User: The target is a HEAT repeat domain-containing protein from unclassified Candidatus Hydrogenedentes.

Target sequence: MTKLKAYDWGGDRGLLAGIDELIVAAQADKDKLAEIEQALVGVLQSDAKLPAKEYICRKLALIGTAGCVPALGEMLCDAELSDCARFALEAIPDASADEVLRGALDEAEGVARVGIVNTLGERGDQKSVPALQELGGSSDEVLSKAARAALRKIAQSE

Starting minibinder: QKDKDRIRIQMFFADLKFHIERVFYHKFSEDEFNNDEVEEEVIEYIKKEGRRLFDDNPELFKIFKKMYKKVLKSFFSRYRDFRDQ

Here is the predicted structure of the unmutated complex.
């Protein structure tokens, strides 16, 4: 895990392949998977470089639980980190993922905000419907179209 | 071993999904999204990144073939609302 902090664009992909195989070896061993998850969260909360944080988010989309949700939530308003964070959050089967996504909806701006809207729609988050209805009337056409699409996906979930 | 191979396939498709979303999601005004471009990018990713998984693993290739069209359908369905009439 220490070497993962320094991983940057064009770095040694053998390091990432080694971590991938740790996850494969853990399989259905919940204690090992939780240990790997917490180690990844520790690096995610560090001064690790963007390629390392993106890799971590891809792994948390696969093995993440409620335990990584607060760390991912802190990334949602960061223009560089928002997309990888919401990618991981979309996959996590826990209501806390919806809570951090909703909490970031008003603070996030631009492309990050559109991405959060889309992820709330994909998750079928009913509690975001009033906010999405308001955004559906926005003069920002990209945002308003995303909000209306998310509302349709939420309606199809029920 | 079969279970380990399934996990490797799941990891590959999660990485593929992330790649496609990064390439296309923020370019996706209604007029710029193109299903053929998404399919081409998926094929290119598989050729480039899937070589090691499939060359020595014909059972992985069989699992991949069964899932490939479902994965493409999922991508196209996910983005349809920006462009669908």
């Amino acid at each position: 895990m220490t070497k993962l902090k320094a991983y940057d664009w064009g770095g040694d992909r053998g390091l990432l392949a080694g971590i991938d195989e740790l996850i494969v070896a853990a399989q259905a061993d919940k204690d090992k998977l939780a240990e790997i998850e917490q180690a990844l969260v520790g690096v995610l909360q560090s001064d690790a470089k963007l390629p390392a944080k993106e890799y971590i988010c891809r792994k948390l989309a696969l093995i993440g639980t409620a335990g990584c949700v607060p760390a991912l939530g802190e990334m949602l308003c960061d223009a560089e980190l928002s997309d990888c964070a919401r990618f991981a959050l979309e996959a996590i089967p826990d209501a806390s993922a919806d809570e951090v996504l909703r909490g970031a909806l008003d603070e996030a701006e631009g492309v990050a905000r559109v991405g959060i809207v889309n992820t709330l729609g994909e998750r079928g988050d009913q509690k975001s419907v009033p906010a999405l209805q308001e955004l559906g009337g926005s003069s920002d056409e990209v945002l308003s179209k995303a909000a209306r699409a998310a509302l349709r996906k939420i309606a199809q979930s029920e | 071993q079969k279970d380990k191979d399934r996990i490797r396939i799941q990891m590959f498709f999660a990485d593929l999904k992330f790649h496609i979303e990064r390439v296309f999601y923020h370019k996706f005004s209604e007029d710029e999204f193109n299903n053929d471009e998404v399919e081409e990018e998926v094929i290119e990713y598989i050729k480039k990144e899937g070589r090691r998984l499939f060359d020595d693993n014909p059972e992985l290739f069989k699992i991949f073939k069964k899932m490939y069209k479902k994965v493409l359908k999922s991508f196209f369905s996910r983005y349809r609302d920006f462009r669908d009439q």

Reply: All structures and changes in binding discussed here are computed predictions, unconfirmed by measurement.

User: The first trial is A14I/Y25F, in the binder's first helix. A14 grazes target F87, and Y25 brushes target R86, V114, G115 and N118. What happens?

Reply: It ranks higher and becomes the reference. I14 packs against target R58, A61 and L62, and F25 against target V111, V114, G115 and N118. Closer nonpolar packing probably helps, though neither mutation can be credited alone.

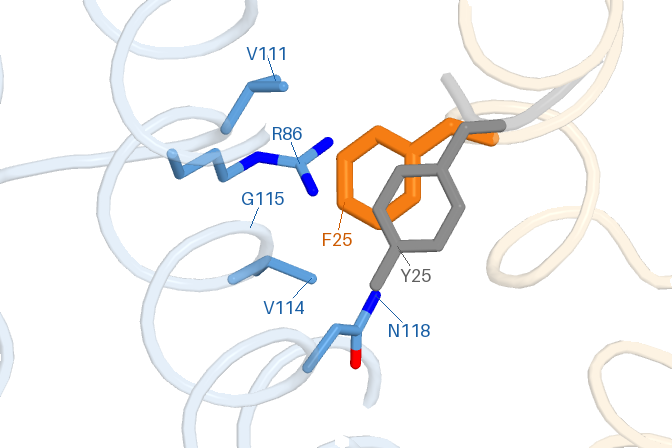
Y25F beside target R86, V111, V114, G115 and N118, with the old side chain gray, the new one orange and target residues blue. Here and below, any dashes link polar atoms that lie close in one sampled model; the description keeps to bonds found in a majority of the models.

User: Next is F25D/M67L. F25 has that new packing, while M67, in helix 3, has no lasting target contact.

Reply: This ranks higher and is the new reference, keeping I14. D25 trades the packing for a salt bridge to target R86, and L67 stays off the interface. Binder H26 and D81 gain hydrogen bonds to target D83 and the R152 backbone contact respectively. These polar pairings may explain the gain, although L67 could contribute through the fold.

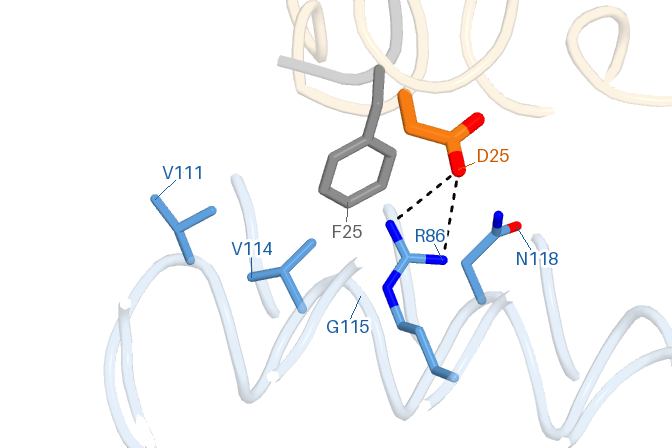
F25D with target R86, V111, V114, G115 and N118.

User: What about R83N/Q85D? Binder R83, in helix 3, holds no target contact; the terminal Q85 hydrogen-bonds to target R148 and rests on R152.

Reply: The design ranks far lower. Neither new residue engages the target, even though aspartate might seem suited to those arginines. Its shorter reach may be responsible, but binder F18 also repacks, so the cause is uncertain.

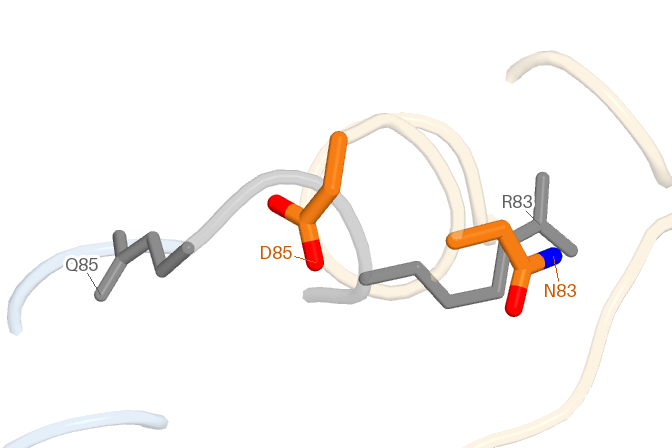
R83N/Q85D, with the old binder overlaid on the new pose.

User: And R8N/F28V? R8, in helix 1, forms a salt bridge with target E21 and lies on V24. Loop residue F28 packs on target V114 and V142, with a backbone hydrogen bond to K145.

Reply: It ranks lower. N8 only grazes target V24, and V28 only brushes target V142, K145 and A146. Both seem too short to replace the lost charge pairing and hydrophobic cover.

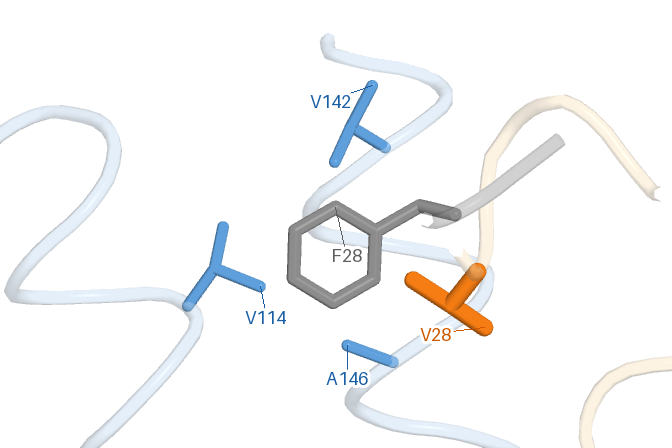
F28V with target V114, V142 and A146.

User: Now F18A/H26R. F18, in helix 1, sits against target E54, R58, C84 and F87. Loop residue H26 hydrogen-bonds to target D83 and touches V111.

Reply: That pair ranks far lower, and the binder shifts position. A18 retains only target R58 and F87. R26 forms a salt bridge with target D83 but lies near the similarly charged R86. Removing the aromatic ring probably leaves a gap, and repulsion may add to the cost.

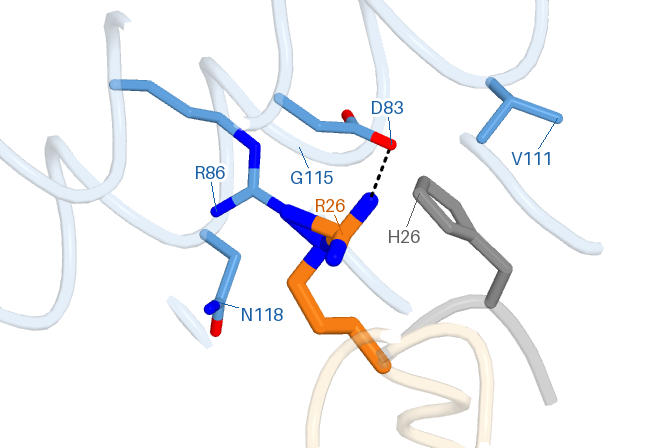
H26R with target D83, R86, V111, G115 and N118.

User: How does K4G/R22A fare? Both are in helix 1, where K4 lies on target V24 and R22 pairs with target E54.

Reply: Lower than the reference. G4 scarcely reaches target V24 and Q27, and A22 just skims target F87. The lost packing and salt bridge are plausible causes, and glycine may also loosen the helix.

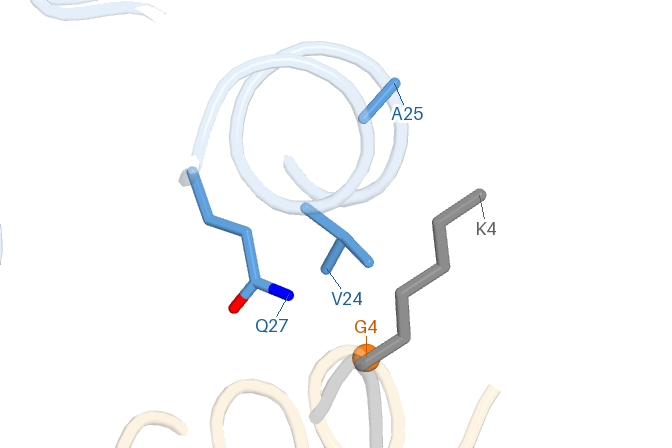
K4G with target V24, A25 and Q27.

User: Consider D25F/H26R. D25 pairs with target R86, and H26 contacts target D83 and V111.

Reply: The variant ranks lower. F25 only brushes target D83 and R86, without regaining its earlier packing, and R26 finds no stable partner. This fits a preference for aspartate at 25, though the histidine is lost too.

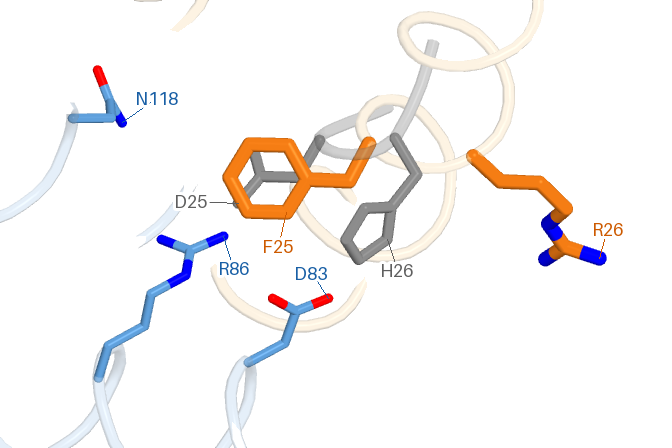
D25F/H26R near target D83, R86 and N118, with the old binder overlaid on the new pose.

User: What of H26R/F82L? H26 has those same contacts, and F82, in helix 3, rests on target A149.

Reply: This ranks lower too. R26 makes a salt bridge with target D83 but leaves V111, while L82 hardly reaches target A149. A new charge pair apparently does not make up for the packing the rings supplied.

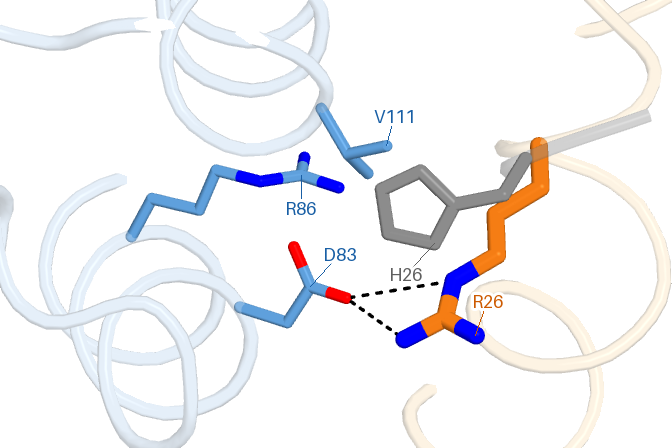
H26R with target D83, R86 and V111.

User: Next, M11W/F18R. M11, in helix 1, nestles among target D20, I23, V24 and L62, and F18 covers target E54, R58, C84 and F87.

Reply: It ranks far lower, with no reliable binding arrangement predicted, so new contacts cannot be described. Tryptophan may be too bulky for methionine's site, and arginine would bring positive charge toward target R58.

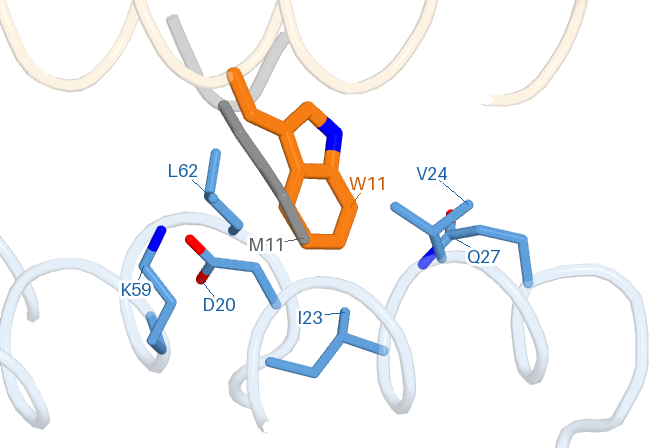
M11W with target D20, I23, V24, Q27, K59 and L62.

User: And I14V/Q85H? I14 contacts target R58, A61, L62 and F87, while Q85 engages target R148 and R152.

Reply: The result ranks lower. V14 keeps target R58 and L62 but loses A61 and F87, and H85 makes no lasting contact. Isoleucine's extra carbon may fill the site better, though the terminal loss could matter as much.

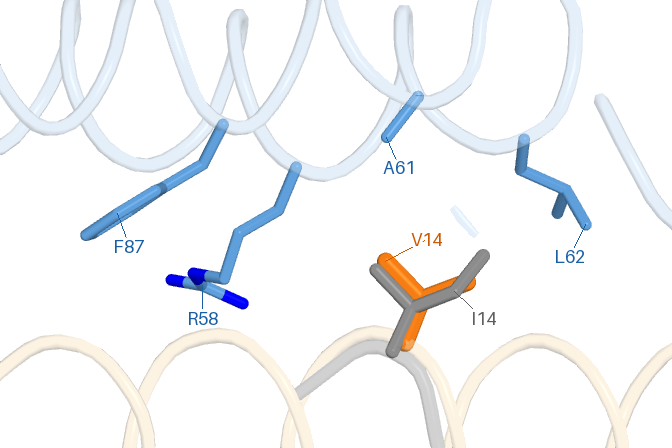
I14V with target R58, A61, L62 and F87.

User: What does R8Y/M11K do? R8 contacts target E21 and V24, and M11 sits among target D20, I23, V24 and L62.

Reply: It ranks far lower, and the prediction cannot place the binder with confidence. Tyrosine cannot form a salt bridge with target E21, and lysine's charge probably suits the largely nonpolar site poorly, despite target D20 nearby.

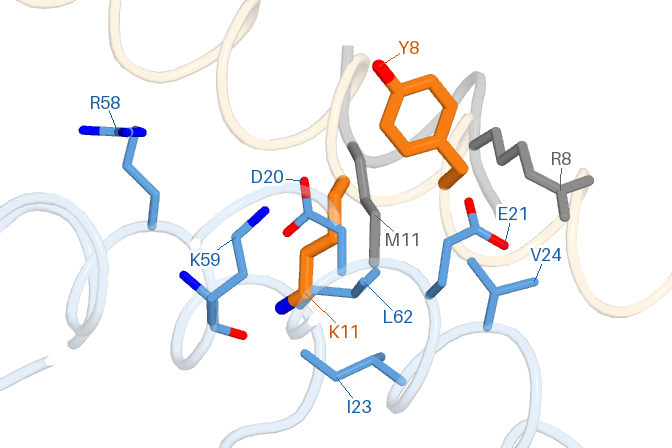
R8Y/M11K overlaid on the reference pose, with target D20, E21, I23, V24, R58, K59 and L62.

User: Now R78A/F82V, in helix 3. R78 pairs with target E90, packs on E122 and makes a backbone hydrogen bond to K153, though it lies near R86. F82 rests on target A149.

Reply: The design ranks far lower. Neither small side chain holds on to the target, and binder H26 loses its hydrogen bond to target D83. Helix 3 likely needs longer side chains to support its side of the interface.

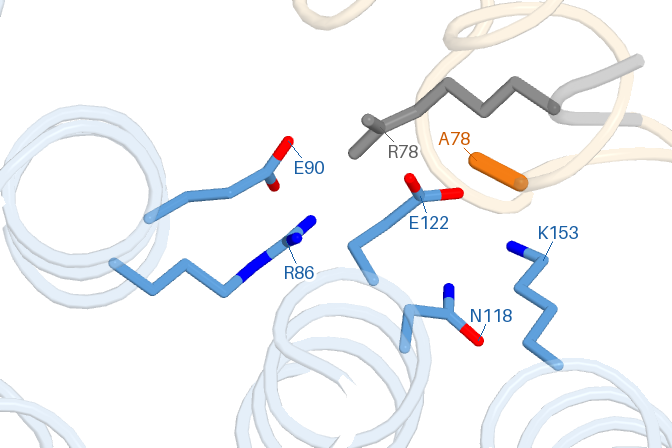
R78A with target R86, E90, N118, E122 and K153.

User: How about S29K/Q85R? Loop residue S29 grazes target K145, and Q85 engages target R148 and R152.

Reply: Lower than the reference, with neither new residue making a stable contact. Both add positive charge near basic target residues. But acidic and aromatic replacements at 85 lose contact too, suggesting that glutamine's particular fit matters more than charge.

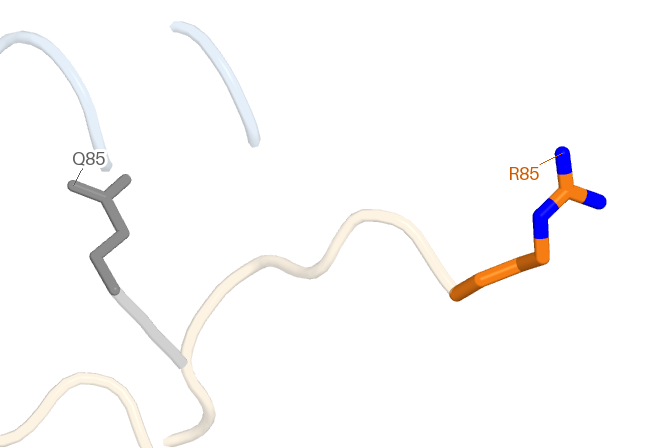
Q85R, with the old binder overlaid on the new pose.

User: Take M11R/F18M. M11 contacts target D20, I23, V24 and L62, and F18 contacts target E54, R58, C84 and F87.

Reply: This ranks far lower and yields no trustworthy pose. Arginine may fit the nonpolar site badly, and methionine lacks phenylalanine's flat face. Every trial altering 11 or 18 falls sharply, though none isolates either position.

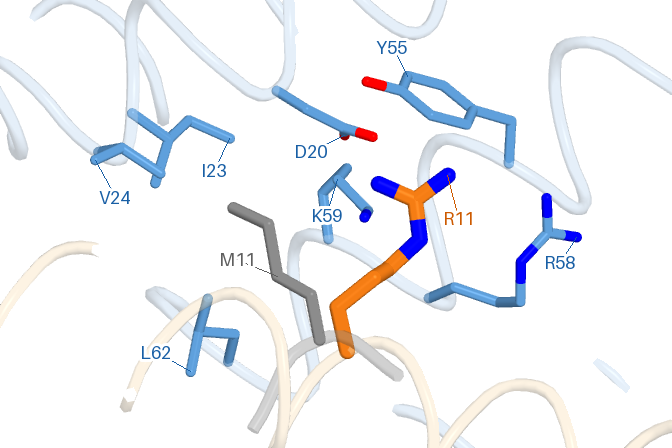
M11R overlaid on the reference pose, with target D20, I23, V24, Y55, R58, K59 and L62.

User: And D25P/R78E? D25 pairs with target R86, while R78 contacts target E90, E122 and K153.

Reply: It ranks lower, and the binder moves. P25 only skims target N118, E78 has no lasting partner, and binder H26 loses target D83 and V111. Proline may distort the helix end, while the target's glutamates probably repel E78.

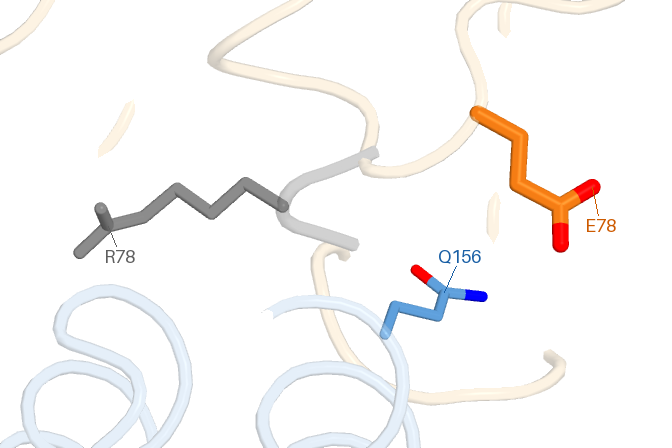
D25P/R78E's R78E substitution with target Q156, the old binder overlaid on the new pose.

User: Which design is best overall?

Reply: The reference from the second trial, carrying A14I/Y25D/M67L. It ranks far higher than the start, with a confidently predicted interface.

Final sequence: QKDKDRIRIQMFFIDLKFHIERVFDHKFSEDEFNNDEVEEEVIEYIKKEGRRLFDDNPELFKIFKKLYKKVLKSFFSRYRDFRDQ

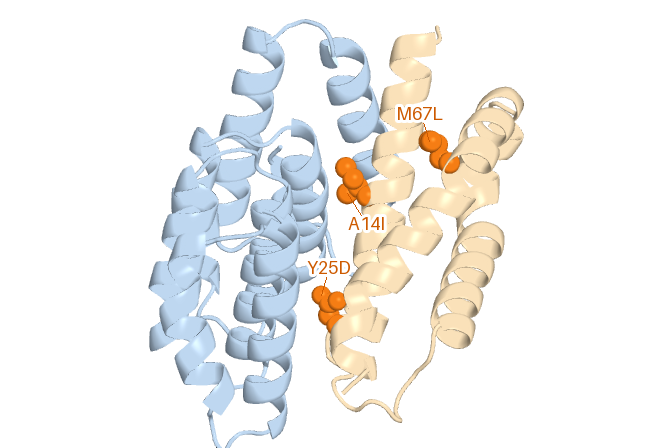
The final complex, with the target pale blue, the binder pale orange and side chains that differ from the start as orange spheres.

User: What does this target want from a binder?

Reply: The mutations come in pairs, so individual roles are inferred. The predictions favor a nonpolar stripe along helix 1: flexible M11 against target I23, V24 and L62, I14 against A61, L62 and F87, and aromatic F18 against C84 and F87. Around it, they favor complementary charges, with binder R8, R22 and D25 meeting target E21, E54 and R86 respectively.

Beyond that helix, they favor binder H26 at target D83, F28 over target V114 and V142, a long positive R78 near target E90, F82 on target A149, and neutral, polar Q85 beside target R148 and R152.

They disfavor charge or great bulk at 11, losing the rings at 18, 28 and 82, proline at 25, arginine at 26, and shortening or reversing the charged side chains that reach the target.